# A nanobody against a bacterial DUF4160 protein

## The starting design

The starting design is a 119-residue nanobody (VHH) that has no reliably modelled position on its target, a bacterial DUF4160 domain-containing protein. Every structure and binding outcome here comes from computation, not from experiment.

Target sequence: MPEIFRYHGYRFFFFSREAEEPIHVHVESAEKYAKFWLDPILLTESHGFLSKQLKEIRELIEKHEQEIRNKWNEHVTTHRQSQN

Starting nanobody: QWQLVESGGGLVQAGGSLRLSCTASGFPVSDYVSGWYRQTAGNEREWVAFIDTLDELVYADSVKGRFTISRDNAKNTVYLQMNSLKPEDTAVYYCATIEYVRGRDYYYWGQGTPVTVSS

This is the structural model for those sequences.
């Protein structure tokens, strides 16, 4: 699973097989999990996080949006090549 | 059986307003991401506005300041208030609800409500 970045126990990453889906990011911390789209930035799934934590995570995604997009584009390109 | 029914479309002059409604049955809309897409002939559906389960609202740049999404949980209904309409807003408008199942997003769509904005 390609990791994008970490912040205070949050891990932001992609699943390898999701390269053909619209741009999104997965977030985990211990047993807690969330999924956000980027186009637009929306929470689509959450388990275990408090509402305050989910708002913090959204702000982190907004702040790091360009980095996430850049790594998504690398991920899509690498995934396509490796599935040849 | 999950269903979404749109209403409120029609013909309106530029500068006018319309309010679209999307009433859900079979599930509470407050538990899911809901929103509006629109589609013009020969193009893919494009998103317009969303409301998520944290009541955060997002809008496409082309509609910011003119369109407002809202949700009435008691009526199980999502609304799109469209003000200052332009001819380029002409499209079929679709309500969508997104369910996350086994790592993937699944879309439930209404039938669509046509909106025509004349100059």
């Amino acid at each position: 699973m390609p990791e994008i970045f970490r912040y205070h126990g949050y891990r932001f990453f992609f699943f390898s097989r999701e390269a053909e889906e619209p741009i999104h990011v997965h977030v985990e911390s211990a047993e807690k999990y969330a999924k956000f789209w980027l186009d637009p930035i929306l929470l689509t799934e959450s388990h275990g996080f408090l509402s305050k934590q989910l708002k913090e995570i959204r702000e982190l995604i907004e702040k790091h949006e360009q980095e996430i997009r850049n790594k998504w584009n690398e991920h899509v390109t690498t995934h396509r090549q490796s599935q040849n | 059986q999950w269903q979404l029914v749109e209403s409120g479309g029609g013909l309106v002059q530029a500068g006018g307003s319309l309010r679209l409604s999307c009433t859900a049955s079979g599930f509470p809309v407050s538990d899911y991401v809901s929103g509006w897409y629109r589609q013009t002939a020969g193009n893919e559906r494009e998103w317009v506005a969303f409301i998520d389960t944290l009541d955060e609202l997002v809008y496409a740049d082309s509609v910011k300041g003119r369109f407002t999404i809202s949700r009435d949980n008691a009526k199980n209904t999502v609304y799109l208030q469209m003000n200052s309409l332009k001819p380029e807003d002409t499209a079929v408008y679709y309500c969508a609800t997104i369910e996350y199942v086994r790592g993937r997003d699944y879309y439930y769509w209404g039938q669509g409500t046509p909106v025509t904005v004349s100059s």

Numbering runs sequentially along each chain, without an antibody scheme. Target residues are marked as such, and all others belong to the binder. Each mutant is compared with the template, meaning the best design up to that point.

## CDR3 and the neighbouring loops

Grafting R104G onto the template is predicted to loosen its grip on the target. The edit removes a long, positively charged side chain from CDR3 and gives the backbone more freedom. A more flexible loop may be harder to order on binding, but neither design has a dependable pose to check this against.

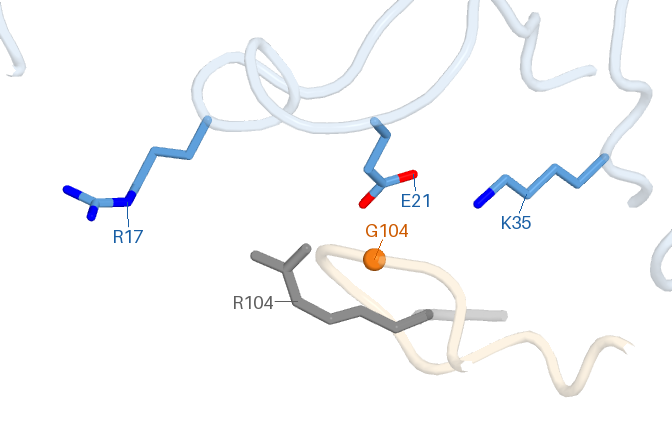
R104G with target R17, E21 and K35, showing the old side chain in gray, the new one in orange and target residues in blue. These views use one predicted model apiece and draw its polar contacts as dashes; a bond that most other predictions lack is treated as absent in the text.

The F50L/E56P/Y100W mutant is expected to be less able to bind the target. In CDR2 it trades an aromatic ring for leucine and an acid for a backbone-constraining proline, while in CDR3 it enlarges an already bulky ring. With no trustworthy contacts and three simultaneous edits, the loss cannot be assigned to any one.

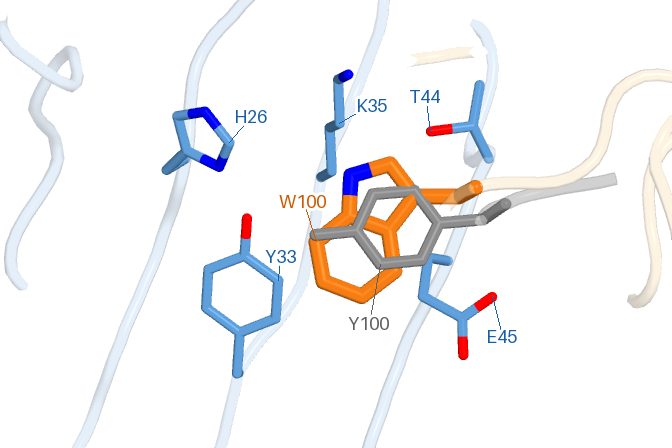
Y100W with target H26, Y33, K35, T44 and E45.

By prediction, Y32F leaves the binder holding the target about as tightly as before. This CDR1 edit removes a hydroxyl and keeps the ring. The binder's placement remains uncertain, and the template keeps its tyrosine.

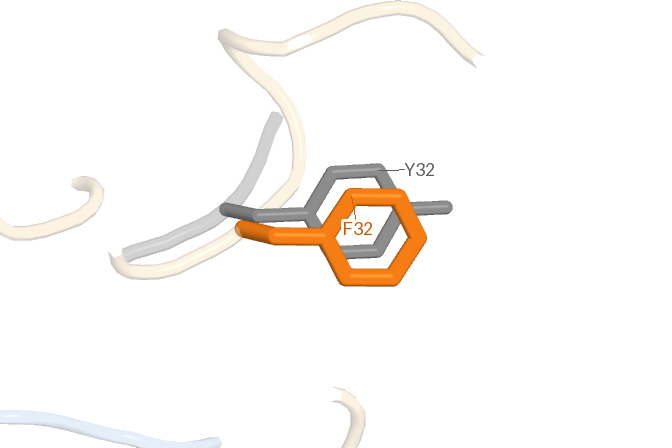
Y32F, with no target residue near enough to be drawn.

Adding G103L to the template leaves its modelled grip roughly unchanged. Leucine brings hydrophobic bulk to CDR3 and limits the backbone angles that glycine allows, but no settled pose emerges, and the edit is not kept.

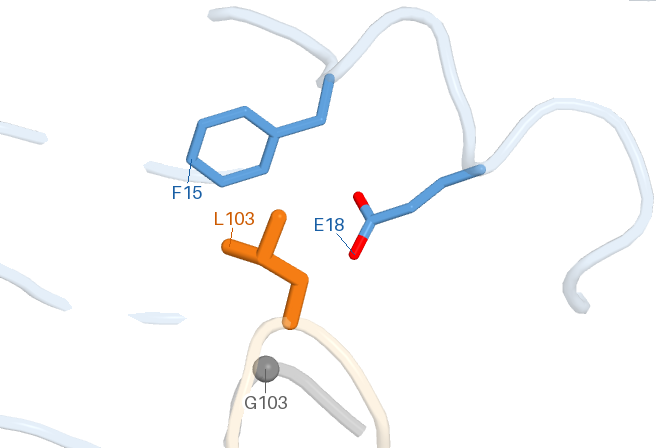
G103L with target F15 and E18.

The D105Y mutant is predicted to be a weaker binder. A short acidic side chain in CDR3 becomes a large, neutral aromatic one. Either the lost charge or the added bulk could matter, and there are no reliable contacts to separate the two.

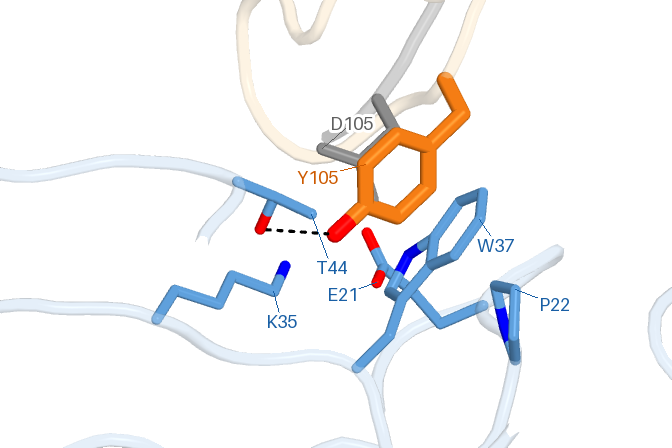
D105Y with target E21, P22, K35, W37 and T44.

In the models, D52Q leaves the nanobody binding less tightly. Glutamine keeps this CDR2 position polar but is longer and uncharged, which suggests that polarity alone is not enough here. The pose is again unresolved, and the starting design remains the template.

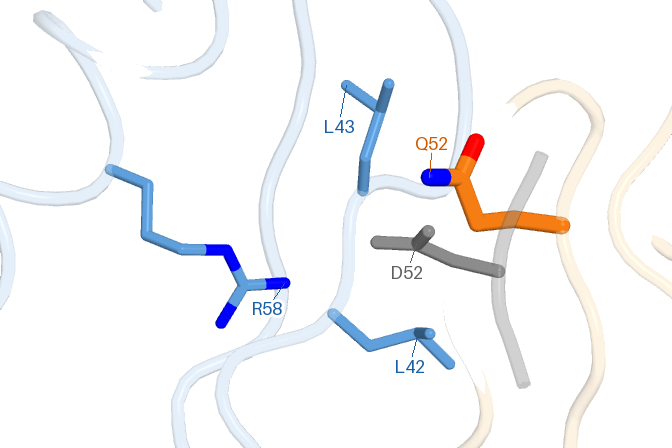
D52Q with target L42, L43 and R58.

## Binder positions 100 and 58

Grafting Y100S onto the template greatly improves its predicted grip. The nanobody now takes a well-defined pose, with S100 of CDR3 resting against T44 and E45 on a target strand. The serine hydrogen-bonds to both the backbone and the side chain of target T44. A likely reading is that tyrosine is too bulky for the loop to seat well, whereas serine lets it approach and offers a hydroxyl at short range. Y100S is carried forward.

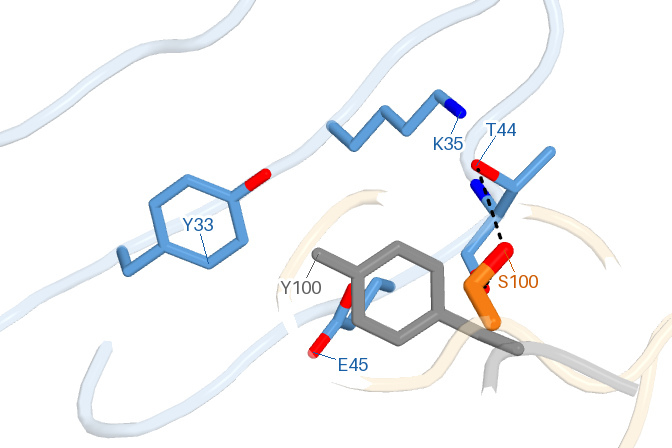
Y100S with target Y33, K35, T44 and E45.

The V58A mutant is expected to be better able to bind. Valine at this CDR2 position touches target P40, while the smaller alanine meets both target P40 and L42, perhaps because the binder can settle closer to this nonpolar patch. Other contacts shift too: V33 moves from target L42 to target W37, D52 loses a salt bridge to target R58, and D105 no longer presses against target W37. The mutant comes out ahead despite those losses, so the template becomes V58A/Y100S.

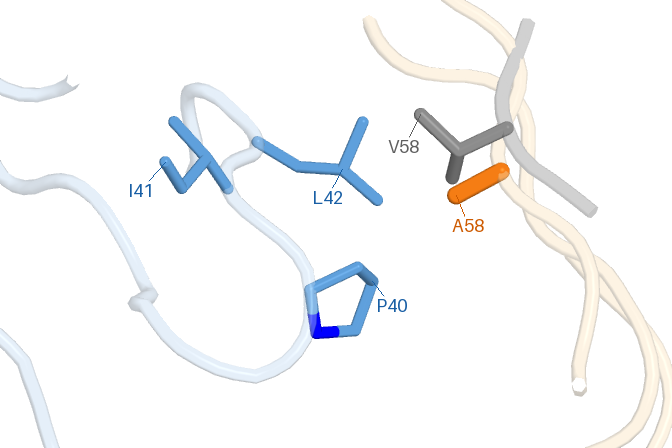
V58A with target P40, I41 and L42.

## Polar side chains in CDR2 and CDR3

By prediction, D52L leaves the nanobody binding far less tightly. In the template, D52 lies against target L42 and hydrogen-bonds to the backbone of target L43. Leucine has a similar branched shape but cannot make that bond, and the mutant has no dependable pose. Aspartate appears to help fix CDR2 on the target strand, even without its salt bridge.

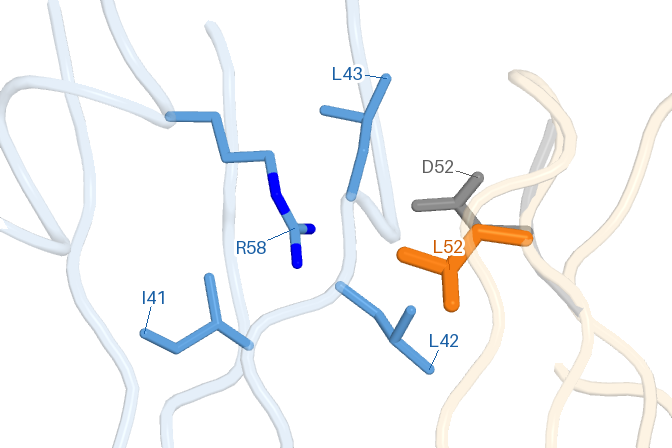
D52L laid onto the template's pose, with target I41, L42, L43 and R58.

Putting S100R into the template sharply loosens its modelled grip. In the current template, serine sits against target T44 and E45, with its hydrogen bond now going to the latter. Arginine might seem a natural partner for that glutamate, yet the binder loses its defined placement. The side chain is plausibly too long for the space, and nearby target K35 may disfavor another positive charge.

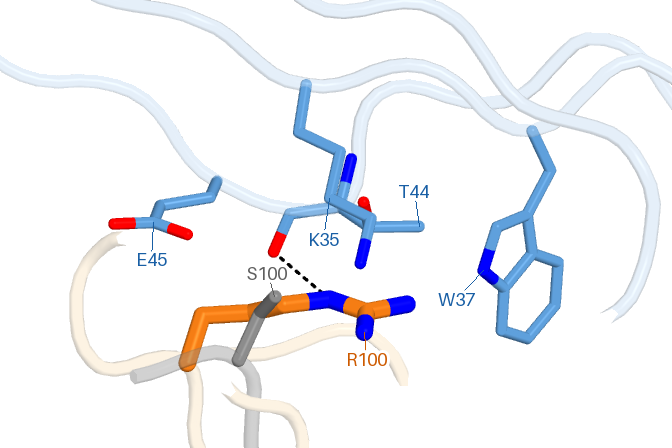
S100R with target K35, W37, T44 and E45.

The D52Y/D105Q/Y107Q mutant is predicted to be much less able to bind. Besides replacing D52, it alters a well-connected part of CDR3. In the template, D105 forms a salt bridge with target K35 and a hydrogen bond with target W37. It also touches target E21 and bonds to it through its own backbone, although their like charges sit close. Y107 only grazes target W37. The mutant cannot be placed reliably, and while losing both aspartates is a plausible cause, the edits' separate shares are unknown.

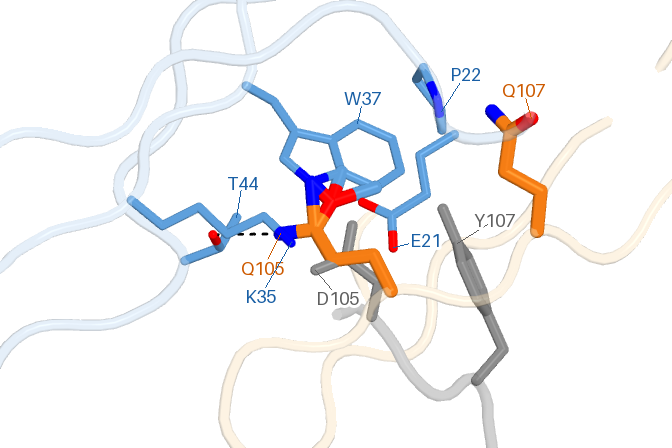
D105Q and Y107Q with target E21, P22, K35, W37 and T44.

On this template, D105Y is computed to leave the nanobody binding less tightly, as it does on the starting design. Tyrosine keeps the backbone hydrogen bond to target E21, spreads across target E21, H24, K35, W37 and T44, and hydrogen-bonds to that threonine. Elsewhere, D52 gains contact with target L43, S100 bonds to target K35, and Y107 settles against target W37.

Against these gains, position 105 loses its salt bridge to target K35 and its hydrogen bond to target W37, and the backbones of R102 and G103 let go of target E45. Broader contact apparently does not repay the loss of these polar links. The template keeps D105.

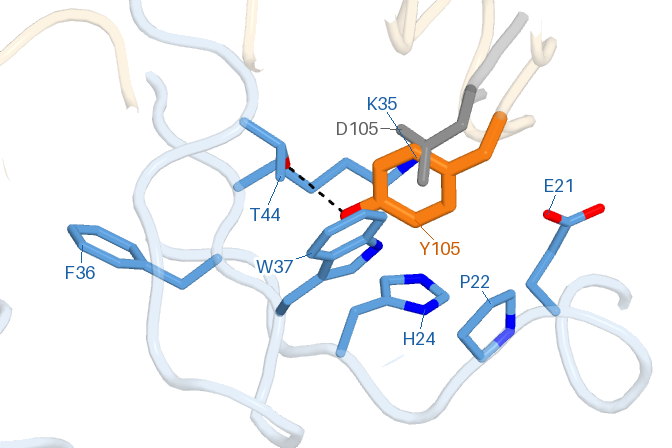
D105Y with target E21, H24, K35, W37 and T44 among its neighbours.

## Around target P40, W37 and T44

Grafting A58Y onto the template is expected to loosen its grip. Tyrosine keeps alanine's contacts with target P40 and L42 and adds a hydrogen bond to target R58, while Y107 gains firmer contact with target W37. However, D52 loses its bond to the backbone of target L43, V33 leaves target W37, and E56 leaves target R58. The large ring seems to gain its own interaction at the expense of its neighbours'.

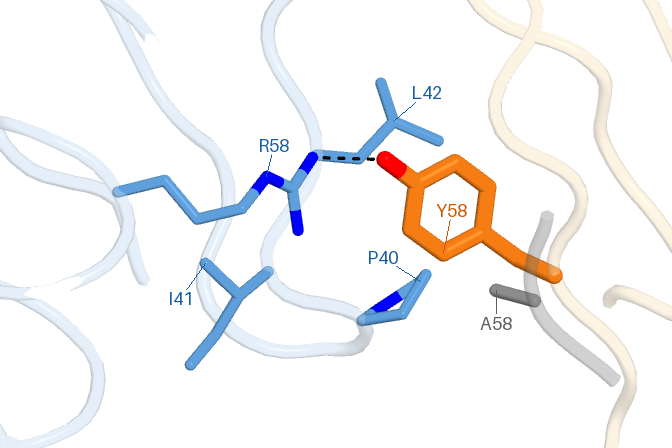
A58Y with target P40, I41, L42 and R58.

The I98L mutant is modelled as less able to bind. Isoleucine in CDR3 rests on target W37, and leucine keeps that contact while also reaching target T44. Meanwhile V33 parts from target W37 and F50 from target P40. The two side chains are the same size, so the position of the branch may be what affects the seating of the surrounding hydrophobic residues.

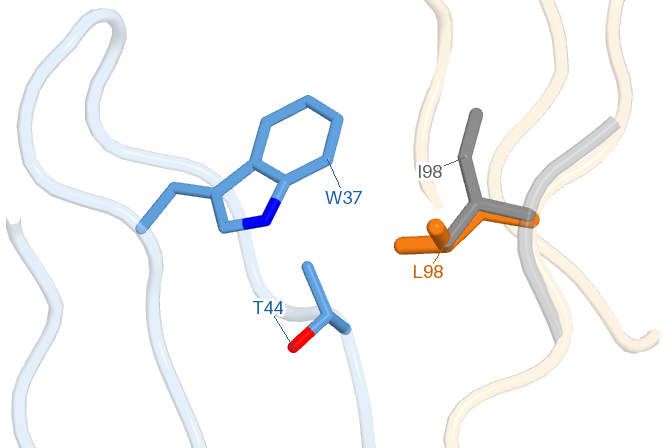
I98L with target W37 and T44.

By prediction, S100T leaves the binder holding the target less tightly. Threonine still lies against target T44 and E45, but it hydrogen-bonds to the backbone of the former instead of to the glutamate. D105 also loses its close packing with target E21. Even one extra methyl group appears enough to disturb the loop, and serine stays.

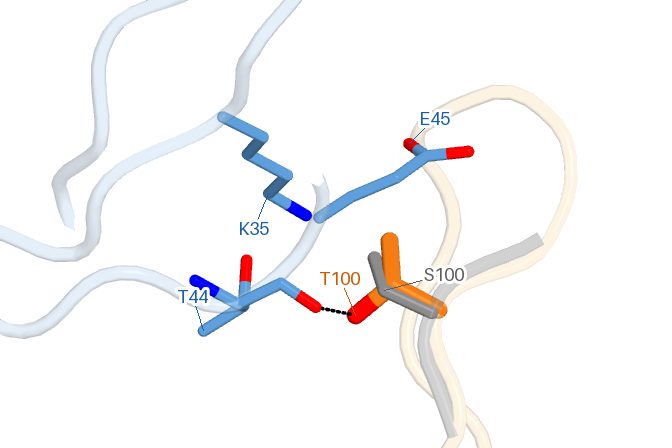
S100T with target K35, T44 and E45.

Adding I98L/S100Y/G103L to the template greatly weakens its predicted grip. L98 still touches target W37, while Y100 leans on target K35 and E45 without serine's hydrogen bond. L103 reaches target F15 and keeps glycine's backbone bond to target K35, but not the one to target E45.

R104 gains contact with target E21, and D105 with target T44. In exchange, the R102 backbone releases target E45, V33 leaves target W37, and A58 leaves target L42. Crowding in CDR3 would fit the separate results for L98 and Y100, although this mutant cannot apportion the loss. The template remains V58A/Y100S.

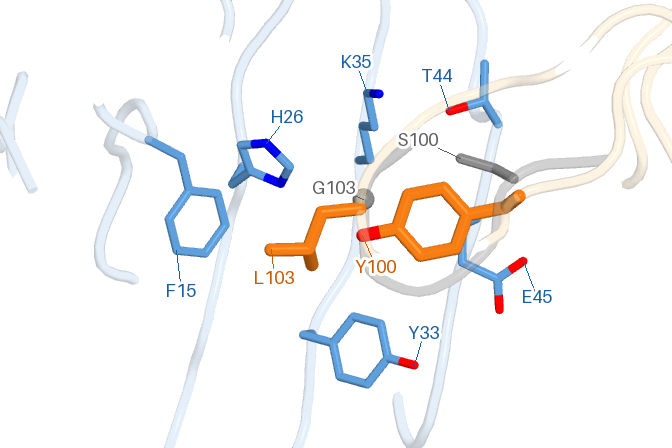
S100Y and G103L with target F15, H26, Y33, K35, T44 and E45.

## CDR1 and CDR2

The P28T/T53L/A58S mutant is predicted to be better able to bind the target. Position 28 in CDR1 makes no lasting contact as either residue. In CDR2, T53 only brushes target L43, whereas L53 lies along target L43, T44 and E45 and forms a backbone-to-backbone hydrogen bond with target L43. S58 stays against target P40 but gives up target L42.

V33 returns from target W37 to target L42, and D52 gains contact with target L43 and recovers its salt bridge to target R58. Closer pairing of CDR2 with the target strand is an attractive explanation, but no mutant tests any of these edits alone. All three are carried forward.

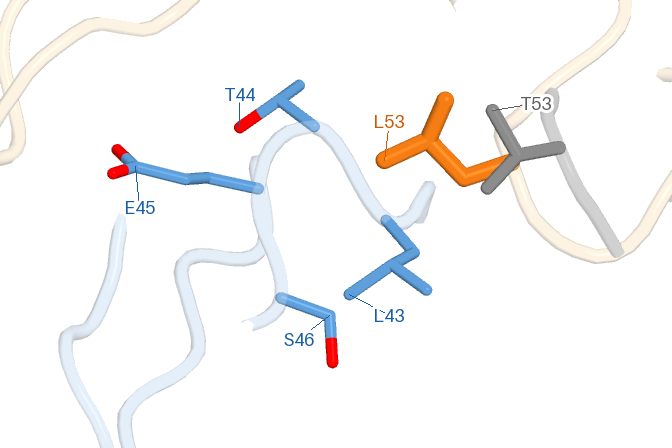
T53L with target L43, T44, E45 and S46.

## The whole interface

The best design of the series is P28T/T53L/V58S/Y100S relative to the start. It has a confidently modelled interface and is predicted to bind far better than the starting nanobody.

Final nanobody: QWQLVESGGGLVQAGGSLRLSCTASGFTVSDYVSGWYRQTAGNEREWVAFIDLLDELSYADSVKGRFTISRDNAKNTVYLQMNSLKPEDTAVYYCATIESVRGRDYYYWGQGTPVTVSS

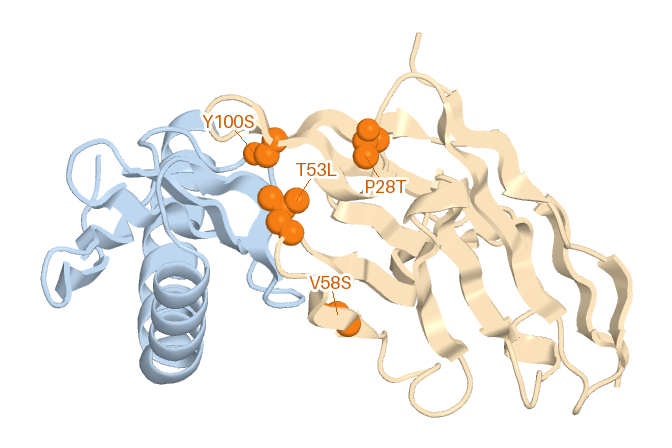
The whole final complex, with the target in pale blue, the binder in pale orange and side chains that differ from the start as orange spheres.

## What this target wants from a binder

The predictions favor a binder that fits closely against target strand residues L42 to E45, using both CDR2 and CDR3. In CDR2, aspartate at 52 bonds to the backbone of target L43 and pairs with target R58. Leucine at 53 follows the strand, although its support comes only from a combined mutant, and binder L54 meets target L43, S51 and L54. Position 58, beside target P40, does best when small: alanine beats valine and tyrosine, and serine is compatible with the best design.

In CDR3, the models prefer serine at 100, against target T44 and E45, and aspartate at 105, facing target K35 and W37. The loop's backbone contributes too, with R102 and G103 bonding to target E45 and G103 also to target K35. Hydrophobic and aromatic side chains at V33, W47, F50, I98 and Y107 together cover target W37, P40 and L42, with isoleucine preferred over leucine at 98.

The predictions argue against anything larger than serine at 100, a bulky ring at 58, and replacing the aspartate at 52 or 105. They also disfavor enlarging a side chain for extra contact when that costs the backbone hydrogen bonds between the loops and the target strand.